Target, an archaeal epoxyqueuosine reductase: MTDFAKETALEAGAELVGFTSHGDEQVVVLGYPGNGCIDLADLDKKAGMVARRFEELGFESRVISSHNGGGASLRMLAEDAGLGFVGRSGLLITSEYGPRVRLSAVATSAPLATDKNHSVADGCRGCGICEDACPSRAITHRSVEMCRAHVDSQADRRCTICVDVCPYPR

Starting minibinder: QLFDEDVVRAALRARGFSEAEIEEAVEEGLDEIYFDYEMDRLQLLEPVDDAEAVQQYMIDAMVDYIRRRRQ

Modelled complex:
Amino acid sequence: MTDFAKETALEAGAELVGFTSHGDEQVVVLGYPGNGCIDLADLDKKAGMVARRFEELGFESRVISSHNGGGASLRMLAEDAGLGFVGRSGLLITSEYGPRVRLSAVATSAPLATDKNHSVADGCRGCGICEDACPSRAITHRSVEMCRAHVDSQADRRCTICVDVCPYPR
Amino acid sequence: QLFDEDVVRAALRARGFSEAEIEEAVEEGLDEIYFDYEMDRLQLLEPVDDAEAVQQYMIDAMVDYIRRRRQ
């Protein structure tokens, strides 16, 4: 099942694939480089293709996504699946793309071999560049509210500074 | 905050959770779940402006939180 799951995820367009468990479910974590023009509906569609392949084999499956995904943190699932580590910024940091990734996942009853081995040796080194650069000091205070207040003040309602300044994957 | 906590509590009651379970989950988990949601959205580099989606996510996440603690 695990080789089938990996092949199916790659055929759906994932560039990172990891496996973990959450409760009684097995989880396939799907990663894509964040510099692509992938919207959230497209991420859900790709995860849906994988989920349908498990369902065709008789397994129960569902899509996990950041905007309608039923409550599981994609960053934590990805860390548990060995795709990276959650850094000081709160972002998932992957070995190949650093923090510039898009994530989705599939929960399934299919029997998968979990890969609990983290591929990054030491996790975040704590350089503090993201804290120093954050315009609202939200990272230092671990305050979503401070981050959101800054984002809401921007003309395009976006801020990418902590992503842009992170030295990883280097 | 893009969700209404009272709506979350009402949805949990409608699903049959006890007031003790709801209060514990809200006190211990609500803020962390919202932090995780916002961080997942920030990593996707998208605007967070659909209050109905956020509201439903928080309900689903709190249901999942309570169910996991029962195990």

All structures and binding outcomes were computed, and none was measured.

## Trial 1

F35M, D36Y and Q43N against the target: predicted unfavorable. All three changes lay in the binder's second helix. Neither the start nor the variant could be placed reliably on the target, so contacts offered no explanation. The start remained the running best.

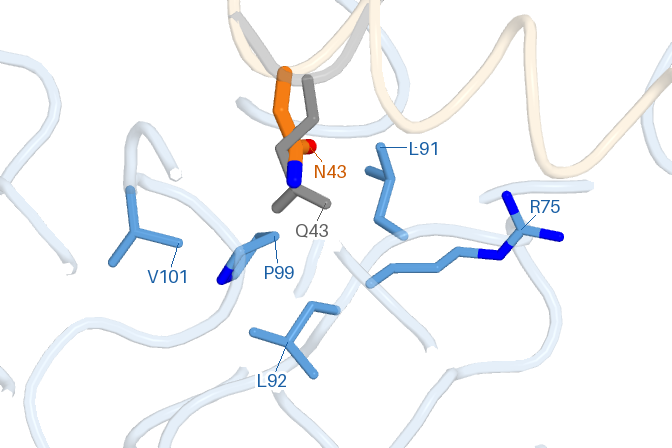
Q43N near target R75, L91, L92, P99 and V101, with the old side chain gray, the new one orange and target residues blue. The close-ups each come from a single predicted structure, whose polar contacts are dashed; a bond that most other predictions lack is treated as absent in the text.

## Trial 2

The E32D variant's predicted verdict: an equivalent binder. Shortening this second-helix acid kept its charge and left the binding mode unresolved. The change was not kept.

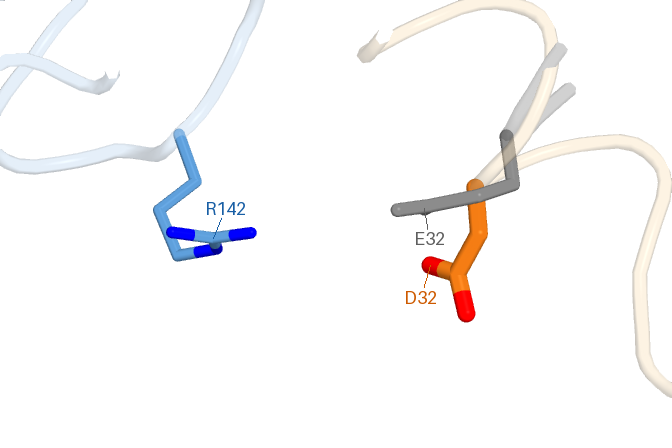
E32D with target R142.

## Trial 3

The binder with M39T was predicted to underperform the running best. A long, flexible, nonpolar side chain in the second helix became a short, branched, polar one. With the placement still uncertain, no contact could be blamed. M39 stayed.

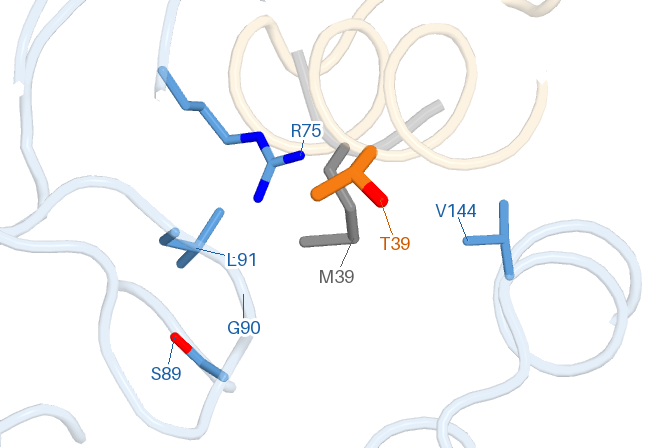
M39T with target R75, G90, L91 and V144.

## Trial 4

L44Q against the target: predicted favorable. A well-defined complex appeared for the first time. Q44, at the end of the second helix, lay against target L40, R102 and L103, with hydrogen bonds from its own backbone to R102 and from its side chain to the backbone of L103. Leucine's side chain cannot form such a bond, so the amide probably helped fix the binder in place. This became the running best.

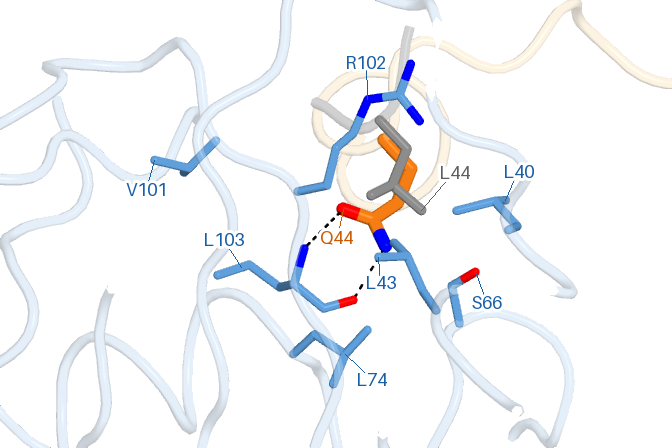
L44Q with target L40, R102 and L103.

## Trial 5

For the variant with R41M and A61G, the predicted verdict was an improved binder. In the second helix, R41 had only grazed target H67, whereas M41 rested against it, as an uncharged, flexible chain can against a ring. In the third helix, G61 brushed target G71, where alanine had made no lasting contact.

Binder D49 also gained a salt bridge to target R157, while binder E46 lost a hydrogen bond to target H67. Both changes were carried forward, their separate contributions unknown.

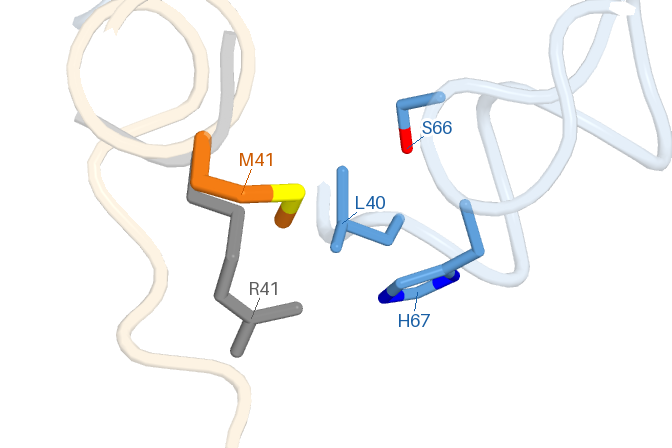
R41M with target L40, S66 and H67.

## Trial 6

The binder with E38D, Q44D and D64E was predicted to fall far short of the running best. D38 preserved the salt bridge to target R148. D44 still bonded to the backbone of target L103 and added a bond to S66, but lost its backbone hydrogen bond to R102 and put a charge beside target L40 and L43.

In the third helix, E64 lost aspartate's hydrogen bond to target H22, although binder R68 picked one up. The salt bridge from binder D49 to target R157 also disappeared. Any of the changes could have contributed, and none was kept.

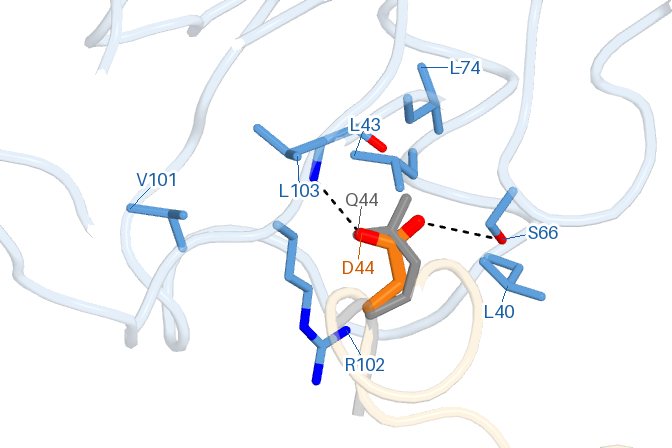
Q44D with target L40, L43, S66, R102 and L103.

## Trial 7

D40E against the target: predicted strongly unfavorable. Binder D40, in the second helix, formed hydrogen bonds to target S73 and the backbone of L74 and R75, plus a salt bridge to R75. Glutamate kept all of these and touched the target more extensively. Small gains and losses nearby did not account for so large a drop. D40 stayed.

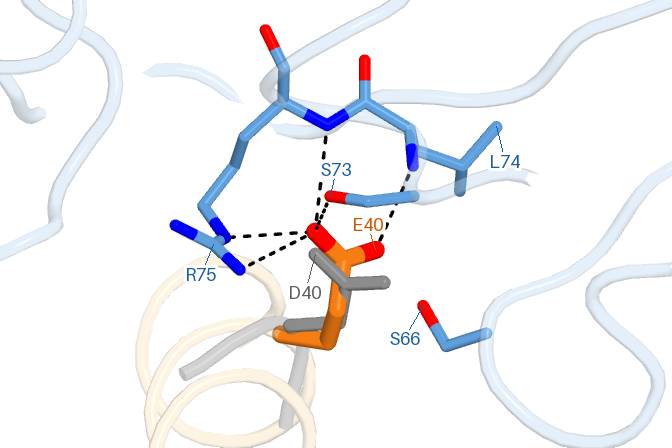
D40E with target S73, L74 and R75.

## Trial 8

The variant with Q44L and D64N received a predicted verdict of impaired binder. Leucine only skimmed the site that Q44 had filled, and the hydrogen bonds to target R102 and L103 vanished. N64 left target H22 and G71 to bond with the backbone of G70. The loss agreed with the preference for glutamine in trial 4, though N64 may have shared the blame. Both changes were dropped.

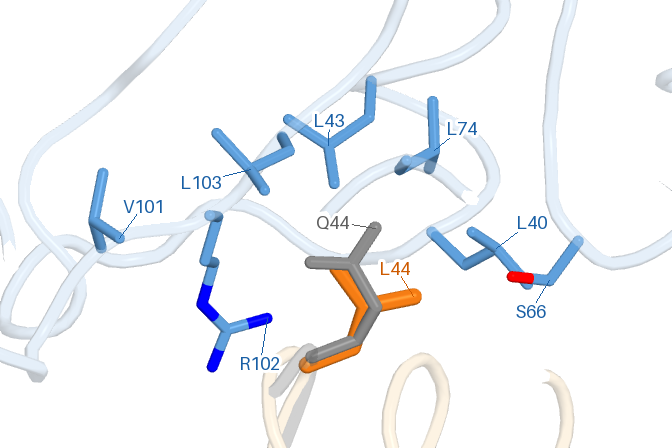
Q44L with target L40, L43, R102 and L103.

## Trial 9

The binder with F35D and L45G was predicted to outbind the running best. F35 had leaned on target R142 and V144. D35 kept the V144 contact and formed a salt bridge to R148, plausibly a better use of this arginine-rich surface.

Binder position 45, in the loop after the second helix, held target R158 through its backbone both before and after, so the leucine side chain seemed dispensable. The pair was carried forward, with neither change tested alone.

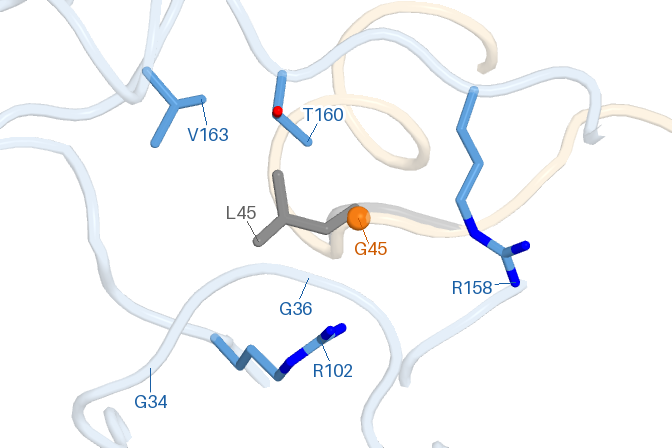
L45G with target G34, G36, R102 and R158.

## Trial 10

E38D, M39D and M41N against the target: predicted strongly unfavorable. The variant no longer had a dependable placement. In the running best, E38 paired with target R148, M39 nestled among target R75, G90 and V144, and M41 covered target H67. Swapping both methionines for short polar residues probably removed useful nonpolar contact, although the effects could not be separated. Nothing was kept.

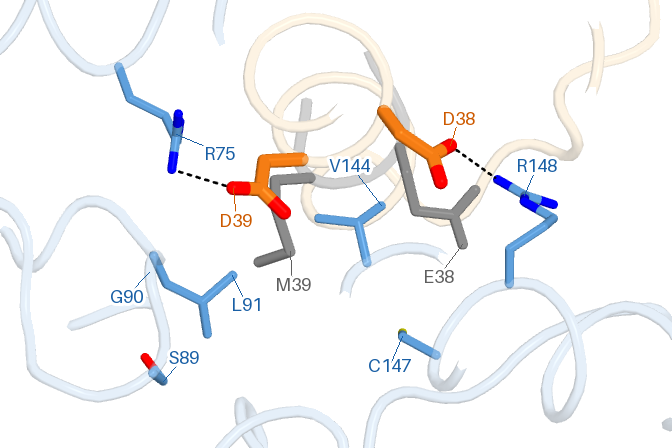
M39D and E38D with target R75, G90, V144 and R148.

## Trial 11

For the variant with M39R and Q43L, the predicted verdict was a severely impaired binder. Again the complex became uncertain. Binder Q43 had lain against target R75, L91 and L92 while hydrogen bonding to the backbone of L92, P99 and V101, which a leucine side chain cannot do. Arginine at binder position 39 would also have brought a positive charge near target R75. Either could explain the loss, and both changes were discarded.

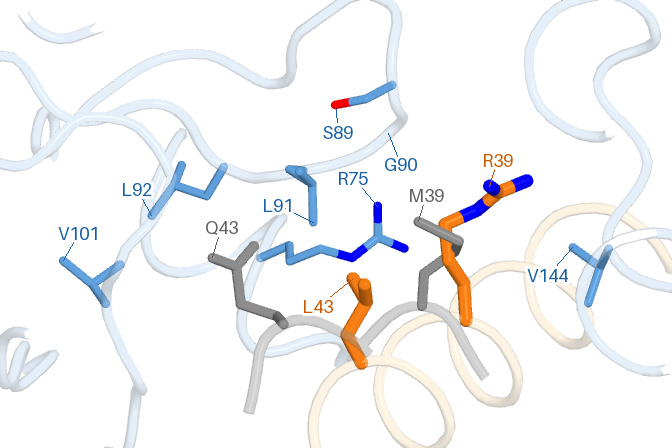
M39R and Q43L with target R75, G90, L91, L92 and V101.

## Trial 12

The binder with E38T, Q56K and Y57F was predicted to outbind the running best. T38 stayed against target V144 and R148 and replaced the salt bridge with a hydrogen bond, so a charge here seemed unnecessary. In the third helix, K56 made fuller contact with target N68 than glutamine had, and F57 met target G69 just as tyrosine did.

Elsewhere, binder M39 reached target L91 and binder V48 reached target V151, while binder E46 lost a salt bridge to target R158. All three changes were kept, with the credit unassigned.

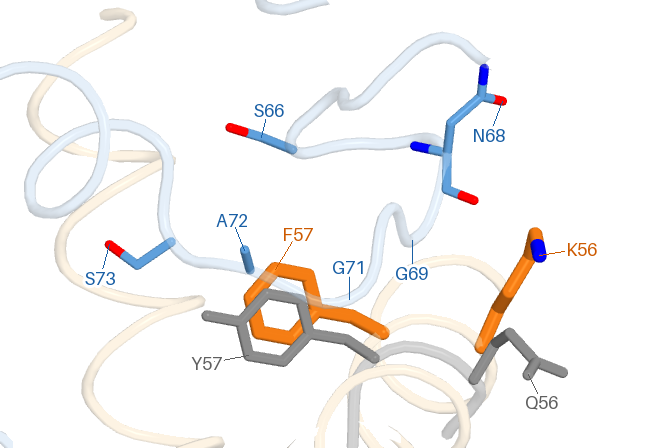
Y57F and Q56K with target S66, N68 and G69.

## Trial 13

V48P against the target: predicted favorable. Proline preserved this loop residue's contact with target V151 but gave up a backbone-to-backbone hydrogen bond with R157. Meanwhile, binder Q43 regained a bond to the backbone of target V101, and binder Q44 gained one to target S66. A second proline beside binder P47 may have stiffened the loop in a shape that seated both glutamines better. This became the running best.

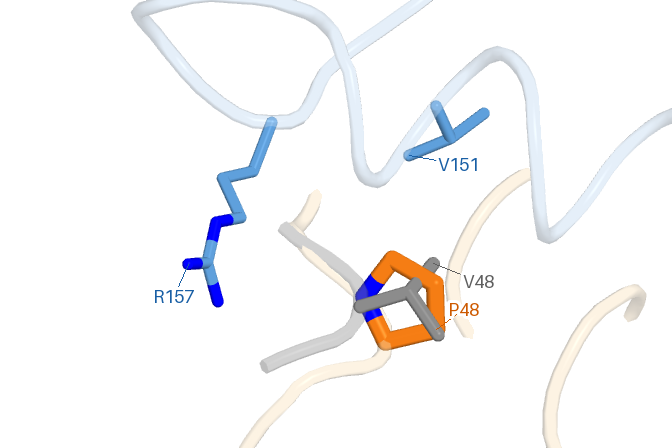
V48P with target V151 and R157.

## Trial 14

The variant with D49E and K56R drew a predicted verdict of severely impaired binder. In the loop, D49 had formed a salt bridge to target R157, whereas the longer E49 lay against target H67 instead. R56 kept only a glancing contact with target N68, and binder Q44 lost its bond to target S66. Both changes conserved charge, which suggested that reach and shape mattered in at least one place. Neither was kept.

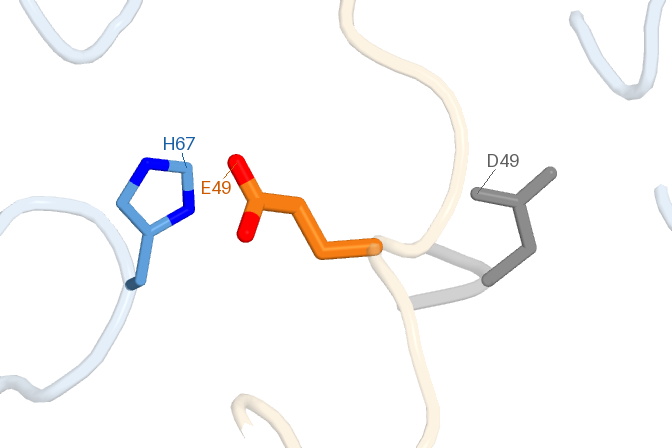
D49E with target H67, the old binder laid onto the new pose.

## Trial 15

The binder with D40Q was predicted to match the running best. Q40 gave up the bonds to target S73, L74 and R75, including the salt bridge, but stayed against L74 and bonded to the backbone of S66. Binder D36 gained a hydrogen bond to target S73, perhaps compensating. Since glutamine is about as long as glutamate, length alone seemed unlikely to explain trial 7. D40 was retained.

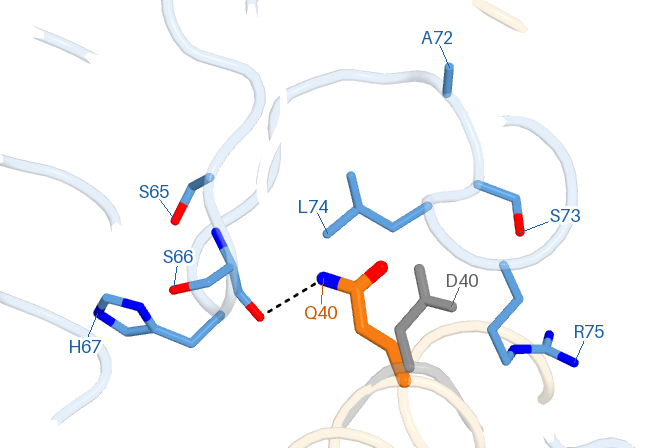
D40Q with target S66, S73, L74 and R75.

## Trial 16

Q71H against the target: no appreciable effect predicted. The binder's last residue had only brushed target G23 and D24, and histidine made no persistent contact, consistent with a tail that contributed little. Q71 stayed.

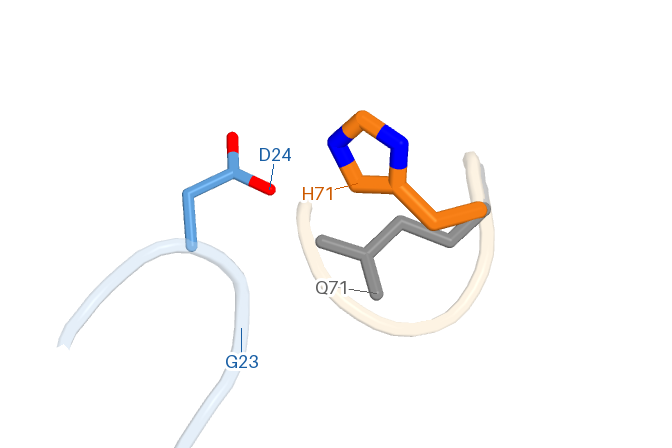
Q71H with target G23 and D24.

## What the predictions favored

The best design overall came from trial 13, with a confidently modelled interface and far better predicted binding than the start. It carried F35D, E38T, R41M, L44Q, L45G, V48P, Q56K, Y57F and A61G.

Final sequence: QLFDEDVVRAALRARGFSEAEIEEAVEEGLDEIYDDYTMDMLQQGEPPDDAEAVQKFMIDGMVDYIRRRRQ

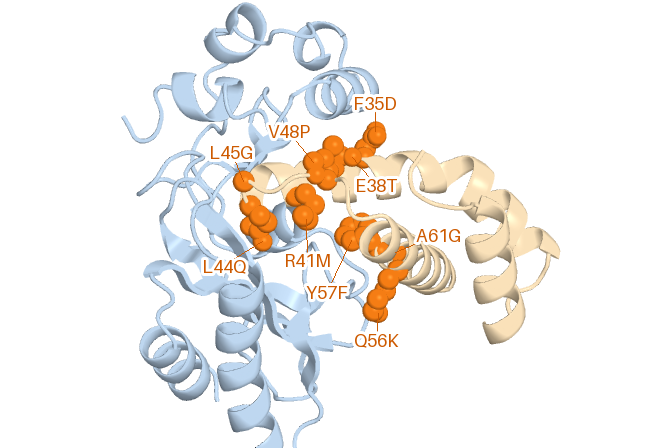
The whole final complex, target pale blue and binder pale orange, with side chains that differ from the start as orange spheres.

The predictions favored a second helix anchored by glutamines that bonded to the target's backbone: binder Q43 at target L92, P99 and V101, and binder Q44 at target L103. Beside them, methionine suited binder position 39, against target L91 and V144, and position 41, against target H67.

The favored design met the target's arginines with acids, pairing binder D35 with R148, D36 and D40 with R75, E46 with R102 and R158, and D49 with R157. Not every charge was needed, since threonine served at binder position 38 and glutamine was tolerated at 40. In the binder's loop, G45 was accommodated and P48 preferred. Its third helix added K56 against target N68, F57 against target S66 and D64 bonded to target H22.

The clearest things to avoid were glutamate at binder position 40 and leucine at 44. Evidence from combined changes also argued against replacing binder M39 or Q43, putting aspartate at 44, or lengthening D49. Keeping a charge, or adding contacts, did not guarantee that predicted binding would hold.